The target is the small ribosomal subunit protein bS6 from an Actinomycetes bacterium: MSNYELMLVTPTSLNKDQEEGFLKKTEEIIKKNKGKVTSKKPMGKKKLAYQISGQNEGIYTLMEFEAEGKAVFELENSFRISGEVLRHGIFKIDKKEKK

The starting design is an 85-residue minibinder: SEYKEILKLLDIVMSKSSKEEVLESLKKIKKEVKKKLKGRPKALAEALKVIKAVRKKIKEGENVEDMKTDAVVQLKIILAELAQQ

The two are predicted to dock like this:
């Protein structure tokens, strides 16, 4: 069981229900792999410094989660084939007291 | 990980709000990226593209908070891809 940070950039063309549905599917993959979402930080719509897939803006979401390493593999595969992701990244983090 | 210094600089730039401070922090990030990604030319080129584009947009008057956030997120994604190799 390890701790991870997930960064998602999703298209602004997604409506509220579509964005929420995508994030729910992401959380379900984590739970399916015996994980738990420990933090979810929606950062809203932001301008991109250069276009990604023809888009000048994206919706940024940061999550922290605990899971087995299989969750990372499954999330990566899911994001690669999804039309609801402009960019993503997952990396392992060390637990640290933050001040 | 070997990218801890870059990650620390990315956290620092997120705490800055002025145009001048953000541009200076991005210069420090650029130096560290060149140093640490020297053996990874594809990732280095992408990271430098991000930094260059963000700095250009900030100088042109784009929203500093948006551009700062885009740089941090994009650079973290690049580092995440390298850490999985």
């Amino acid at each position: 069981m390890s701790n991870y940070e997930l960064m998602l950039v999703t298209p602004t063309s997604l409506n509220k229900d579509q964005e929420e549905g995508f994030l729910k599917k992401t959380e379900e993959i984590i739970k399916k792999n015996k994980g738990k979402v420990t933090s979810k930080k929606p950062m809203g719509k932001k301008k991109l410094a250069y276009q990604i897939s023809g888009q000048n803006e994206g919706i940024y979401t940061l999550m922290e989660f605990e899971a087995e390493g299989k969750a990372v593999f499954e999330l990566e595969n899911s994001f690669r084939i999804s039309g609801e992701v402009l960019r993503h990244g997952i990396f392992k983090i060390d637990k640290k007291e933050k001040k | 990980s070997e990218y801890k210094e870059i990650l620390k600089l990315l956290d620092i730039v997120m705490s800055k709000s002025s145009k001048e401070e953000v541009l200076e922090s991005l210069k420090k990030i650029k130096k560290e990226v060149k140093k640490k990604l020297k053996g990874r030319p594809k990732a280095l080129a992408e990271a430098l593209k991000v930094i260059k584009a963000v700095r250009k947009k900030i100088k042109e008057g784009e929203n500093v908070e948006d551009m700062k956030t885009d740089a941090v997120v994009q650079l973290k994604i690049i580092l995440a891809e390298l850490a999985q190799q």

The site is a face of the target's β-sheet, including Glu5, Met7, Tyr60 and Arg87 to Phe91, together with the stretch from Lys46 to Tyr50, which runs from a strand into a loop. The binder meets it mainly with helices 3 and 4. All structures and all changes in binding described here are computed, not measured. Each round makes replacements in the parent, the best design up to that point.

Does Met67Ile/Glu81Ser improve the fit to the target? No, predicted binding worsens. In helix 4, Met67 rests against the target's Lys47, Leu48 and Ala49, while Glu81 forms a salt bridge with its Arg87. Neither new residue keeps a lasting contact. Both are shorter and may fall out of reach, though either could account for the loss.

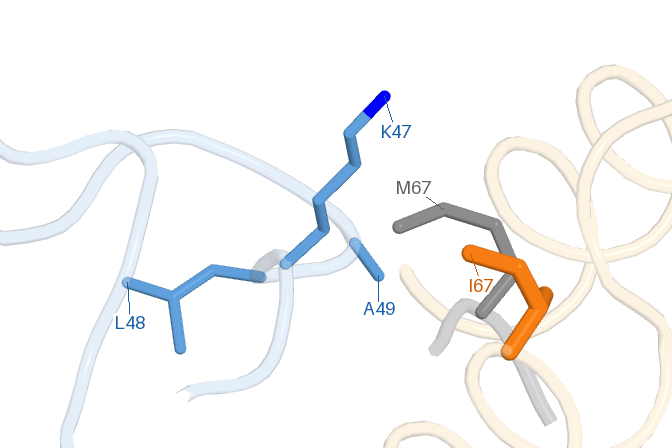
Met67Ile beside the target's Lys47, Leu48 and Ala49, with the old side chain gray, the new one orange and target residues blue. Each close-up shows one of several predicted models, with close polar atoms joined by dashes; the description keeps to bonds found in a majority of the models.

How does Leu7Lys/Asp66Gln affect the bound state? It is predicted to be destabilised. Asp66, in helix 4, makes a salt bridge with the target's Lys46 and a hydrogen bond to the backbone of its Lys47. Neutral glutamine only grazes Lys46. The new lysine in helix 1 sits more firmly against the target's Phe91, but apparently does not compensate.

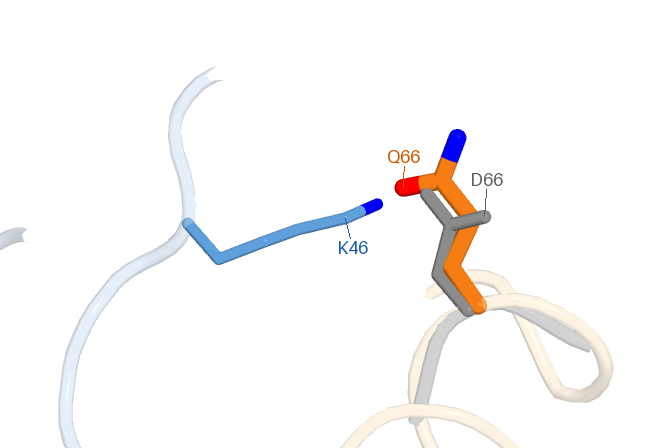
Asp66Gln near the target's Lys46, with the old binder superimposed on the new pose.

Is Asp66Tyr/Met67Ile worse at binding than the parent? Yes, it is predicted to be worse. The complex cannot be modelled reliably, so the new contacts are unknown. Changing both neighbours at once plausibly loosens the hold on the target's Lys46 to Ala49.

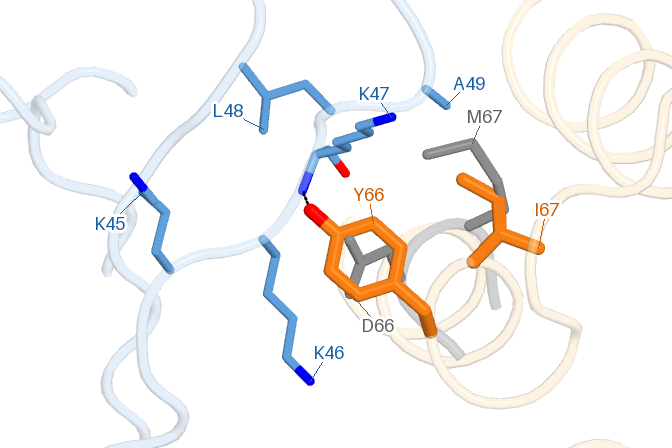
Asp66Tyr/Met67Ile with the target's Lys45 to Ala49.

Is Lys4Asn/Lys49Leu a gain, a loss or a wash? A predicted wash. The binder's Lys4, in helix 1, just brushes the target's Asp94, and its Lys49, in helix 3, leans on the target's Tyr50. Both contacts disappear, which suggests that neither contributes much. The parent stays.

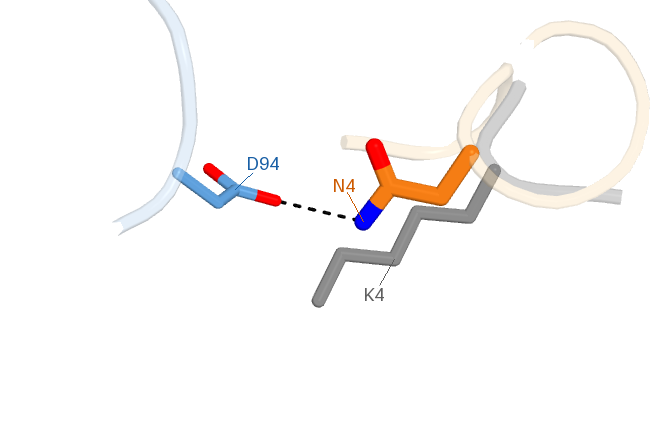
Lys4Asn near the target's Asp94.

Does Leu7Lys/Asp66Ser help, hurt or do neither? It hurts predicted binding. The new lysine lies against the target's Phe91 and hydrogen-bonds to its Lys92 backbone, but serine keeps only a faint touch on the target's Lys46 and Lys47. Losing the charge at 66 is a likely cost, although Leu7Lys is never tested alone.

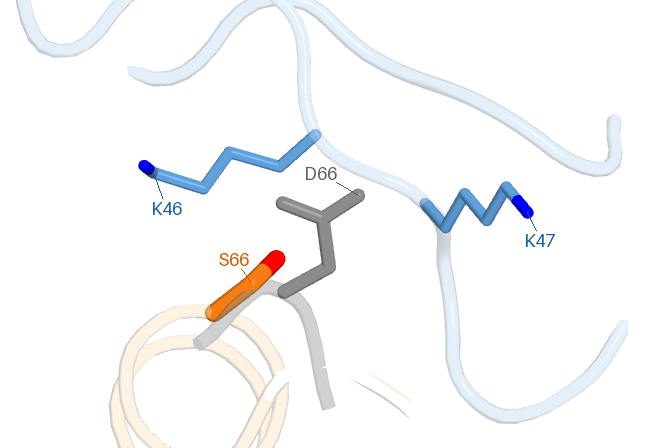
Asp66Ser beside the target's Lys46 and Lys47.

Does Asp66Tyr/Glu81Leu improve complementarity? No, modelled binding worsens. Tyrosine skims the target's Lys46 and leucine loses its Arg87, so both salt bridges go. Amide, small hydroxyl and aromatic side chains at 66 have now all appeared in poorer designs, pointing to a preference for the acid beside the target's lysines.

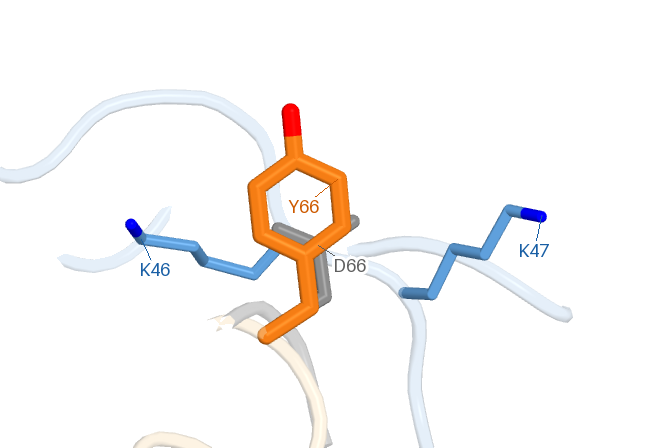
Asp66Tyr beside the target's Lys46 and Lys47.

What does Ala53Phe/Lys76Arg do to the bound state? It is predicted to be strongly destabilised, and no trustworthy pose emerges. In the parent, Ala53 of helix 3 sits against the target's Ala49, while Lys76 of helix 4 pairs with the target's Glu5 and lies along its Met7 and Phe91. A rigid ring or a broader charged group might fit badly, but there are no contacts to tell us.

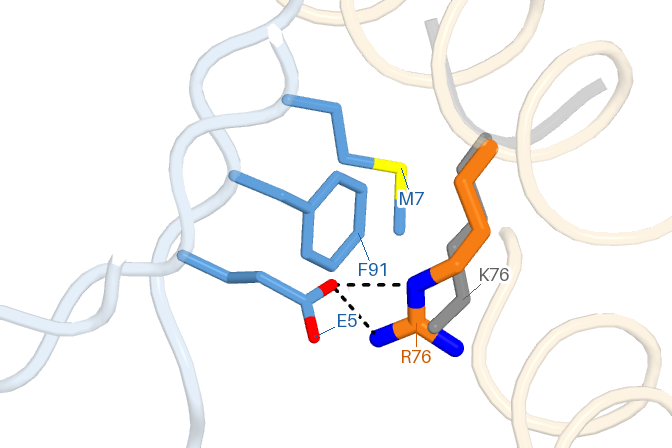
Lys76Arg with the target's Glu5, Met7 and Phe91.

Does Glu46Asp/Asp70Leu bind less well than the parent? Yes, by prediction it does. Shortening the binder's Glu46, in helix 3, breaks its salt bridge with the target's Arg87. Asp70, in helix 4, hydrogen-bonds to the target's Tyr60 and Ala49 backbone, which leucine cannot do with its side chain. A greasy group may suit these polar partners poorly.

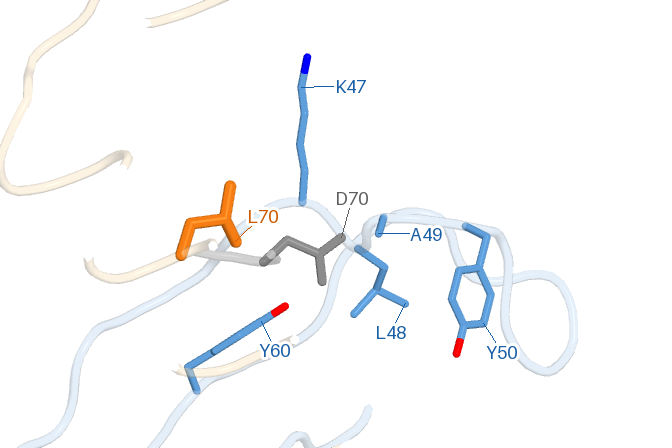
Asp70Leu with the target's Lys47 to Tyr50 and Tyr60.

Gain, loss or wash for Ala53Met/Glu62Val? A wash in predicted binding. Methionine keeps the target's Ala49 and also reaches its Tyr50, while valine, in a binder loop, gives up the salt bridge to the target's Lys47. The effects may cancel or both be small, and neither replacement is kept.

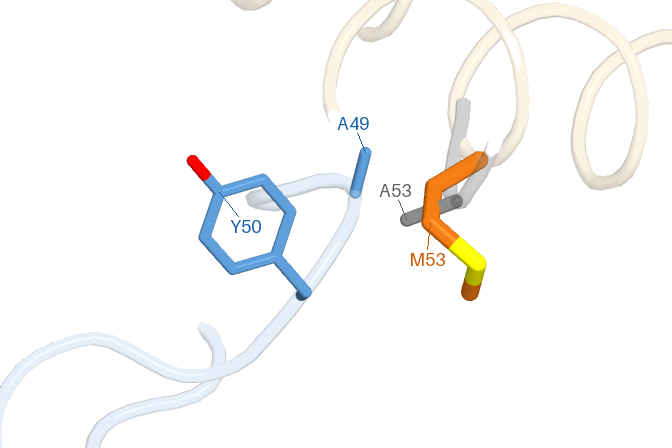
Ala53Met against the target's Ala49 and Tyr50.

Is Lys76Tyr/Ile77Met helpful, harmful or neutral? Harmful, as modelled. Tyrosine retains the target's Phe91 but loses its Glu5 and Met7. Ile77, also in helix 4, covers the target's Met7 and Arg87 to Gly89, whereas methionine keeps only Arg87 and His88. The pair seems to sacrifice both a charge match and close packing on the sheet.

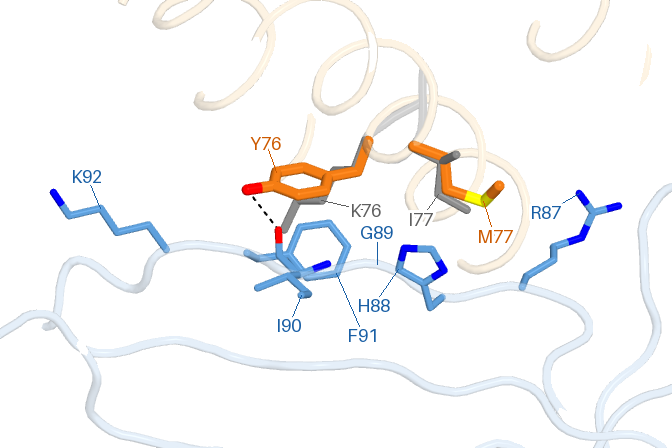
Lys76Tyr/Ile77Met with the target's Arg87 to Lys92, the old binder superimposed on the new pose.

Does Ser17Asp/Asp70Ser make a better match for the target? Yes, predicted binding improves, and this becomes the parent. Loop position 17 has no stable target contact before or after. Ser70 loses the aspartate's hydrogen bonds and only lightly meets the target's Lys47 to Ala49 and Tyr60. The contacts do not explain the gain. Removing a partly buried charge could help, but so could the distant replacement.

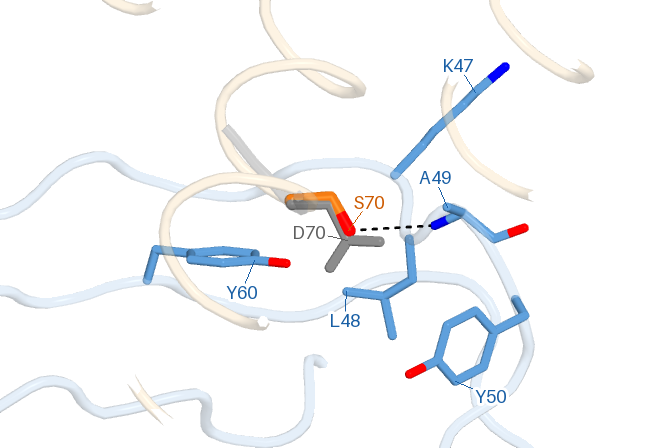
Asp70Ser with the target's Lys47 to Tyr50 and Tyr60.

How would you characterise the effect of Ser70Asn/Gln74Met on the bound state? It is predicted to be stabilised, and both replacements carry forward. Asparagine recovers contact with the target's Leu48 and hydrogen bonds to its Tyr60 and Ala49 backbone, now without a charge. One turn along helix 4, methionine trades glutamine's hydrogen bond to the target's Arg87 for packing against that residue and Ile52. Either change could supply the gain.

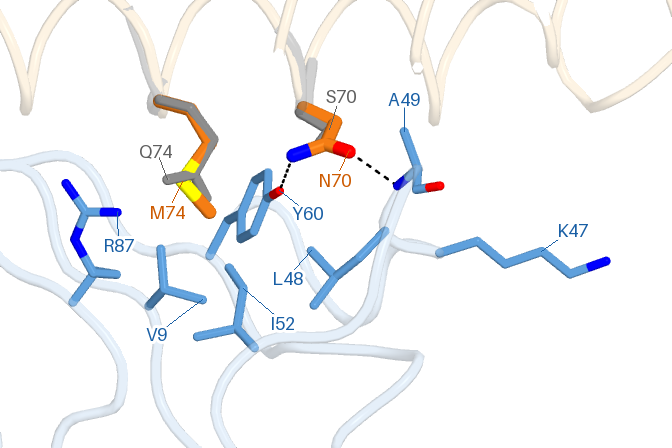
Ser70Asn/Gln74Met with target residues including Leu48, Ala49, Ile52, Tyr60 and Arg87.

Is Glu46Tyr/Met67Trp a poorer binder than the parent? Yes, it is predicted to be far poorer. Tyrosine loses the salt bridge to the target's Arg87. Tryptophan touches the target's Lys47 but no longer its Leu48 or Ala49, and nearby contacts rearrange. The rigid ring probably cannot follow this loop as flexible methionine does.

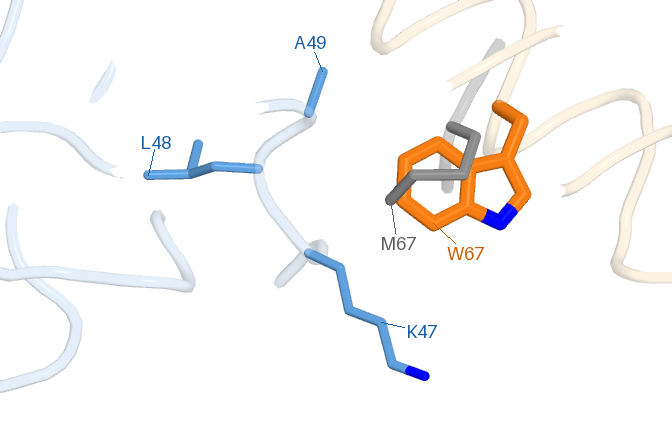
Met67Trp beside the target's Lys47, Leu48 and Ala49.

Does Val73Thr/Lys76Ala come out as a gain, a loss or a wash? A predicted loss. Val73, in helix 4, contacts the target's Met7 and Tyr60, and the more polar threonine keeps only Tyr60. Alanine still meets the target's Met7 but loses its Glu5 and Phe91. Thinner hydrophobic cover and a missing salt bridge are both plausible causes.

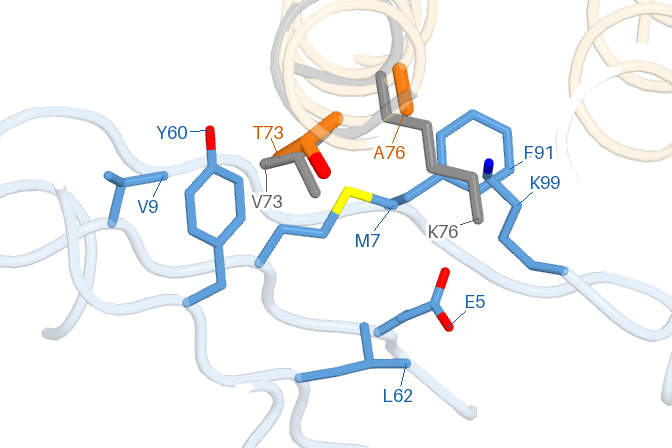
Val73Thr/Lys76Ala with target residues including Glu5, Met7, Tyr60 and Phe91.

How does Glu46Asp/Lys57Ile rate: helps, hurts or neutral? It hurts computed binding. Aspartate again fails to reach the target's Arg87. Isoleucine, in helix 3, keeps lysine's contact with the target's Ala49, but the binder's Glu62 loses its salt bridge and Asn70 its hydrogen bond to that alanine's backbone. The cost may therefore be partly indirect.

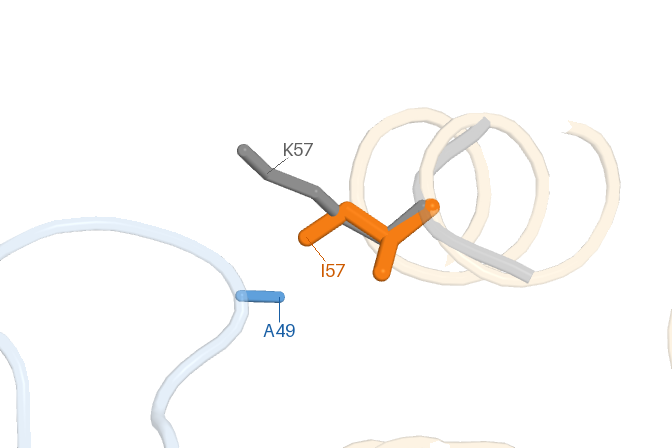
Lys57Ile against the target's Ala49.

Does Ala53Ser/Ala80Leu improve complementarity at the interface? No, predicted binding worsens. Serine preserves the parent's contacts with the target's Ala49 and Tyr50. Ala80, in helix 4, lies close over the target's Gly89, Ile90 and Phe91, but leucine meets only Phe91. Its bulk may lift the helix, which would explain why the binder's Lys76 and Glu81 also lose their salt bridges.

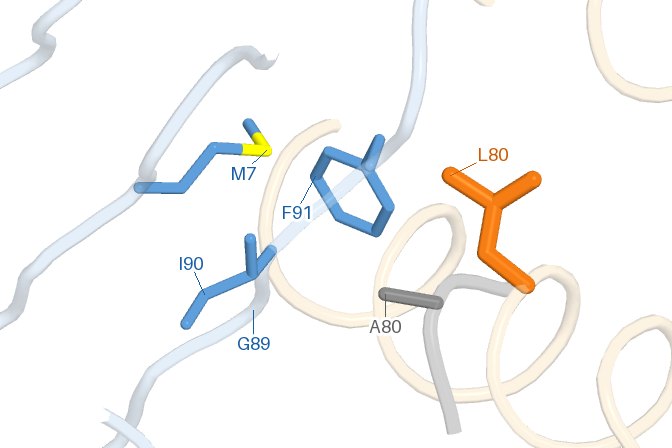
Ala80Leu with the target's Met7 and Gly89 to Phe91.

What impact does Val73Phe/Gln84Arg have on the bound state? It is predicted to be stabilised, and both replacements are kept. Phenylalanine holds on to the target's Met7 and Tyr60 and extends to its Met43, Thr61 and Leu62, apparently filling hydrophobic space that valine leaves open. At the end of helix 4, arginine turns a hydrogen bond with the target's Glu76 into a salt bridge. The two share the credit, and the gain comes even though the binder's Glu46 lets go of the target's Arg87.

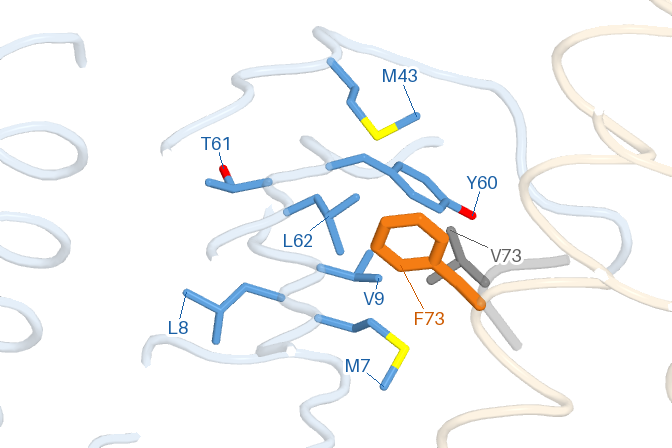
Val73Phe with the target's Met7 to Val9, Met43 and Tyr60 to Leu62.

This design is the best overall, with a confidently modelled interface and far better predicted binding than the start. It carries Ser17Asp/Asp70Asn/Val73Phe/Gln74Met/Gln84Arg: SEYKEILKLLDIVMSKDSKEEVLESLKKIKKEVKKKLKGRPKALAEALKVIKAVRKKIKEGENVEDMKTNAVFMLKIILAELARQ

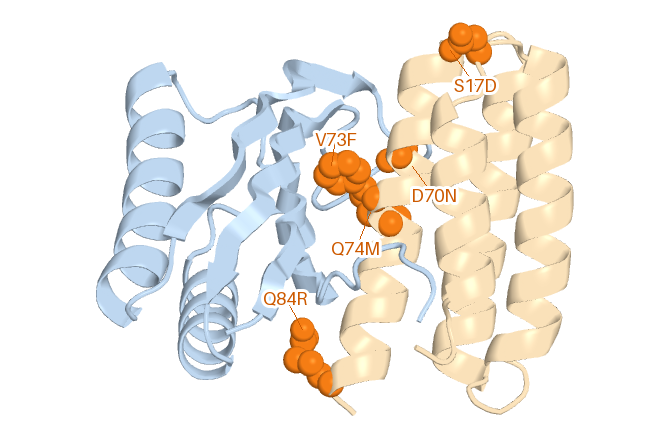
The whole final complex, with the target pale blue, the binder pale orange and side chains that differ from the start as orange spheres.

The predictions favor a binder whose helix 4 carries the interface, though paired replacements make each single preference an inference. Its hydrophobic centre has an aromatic ring at 73 over the target's Met7, Met43, Tyr60 and Leu62, with isoleucine at 77 beside it. Flexible methionines at 67 and 74 meet the target's Lys47 to Ala49 and its Ile52 and Arg87, respectively. Position 70 suits a small, neutral, polar side chain such as asparagine, which can hydrogen-bond to the target's Tyr60.

Around that centre, the predictions favor complementary charges: aspartate at 66 by the target's Lys46 and Lys47, lysine at 76 for its Glu5, and arginine at 84 for its Glu76. The glutamates at binder positions 46 and 81 are less certain, since designs replacing them fare worse, yet the final model shows neither salt bridge. Binder positions 4 and 49 appear tolerant. The changes to avoid are removing the acid at 66, replacing the lysine at 76, putting a branched or bulky side chain at 67, placing leucine at 70, and crowding position 80, where alanine seems to let the helix lie close to the sheet.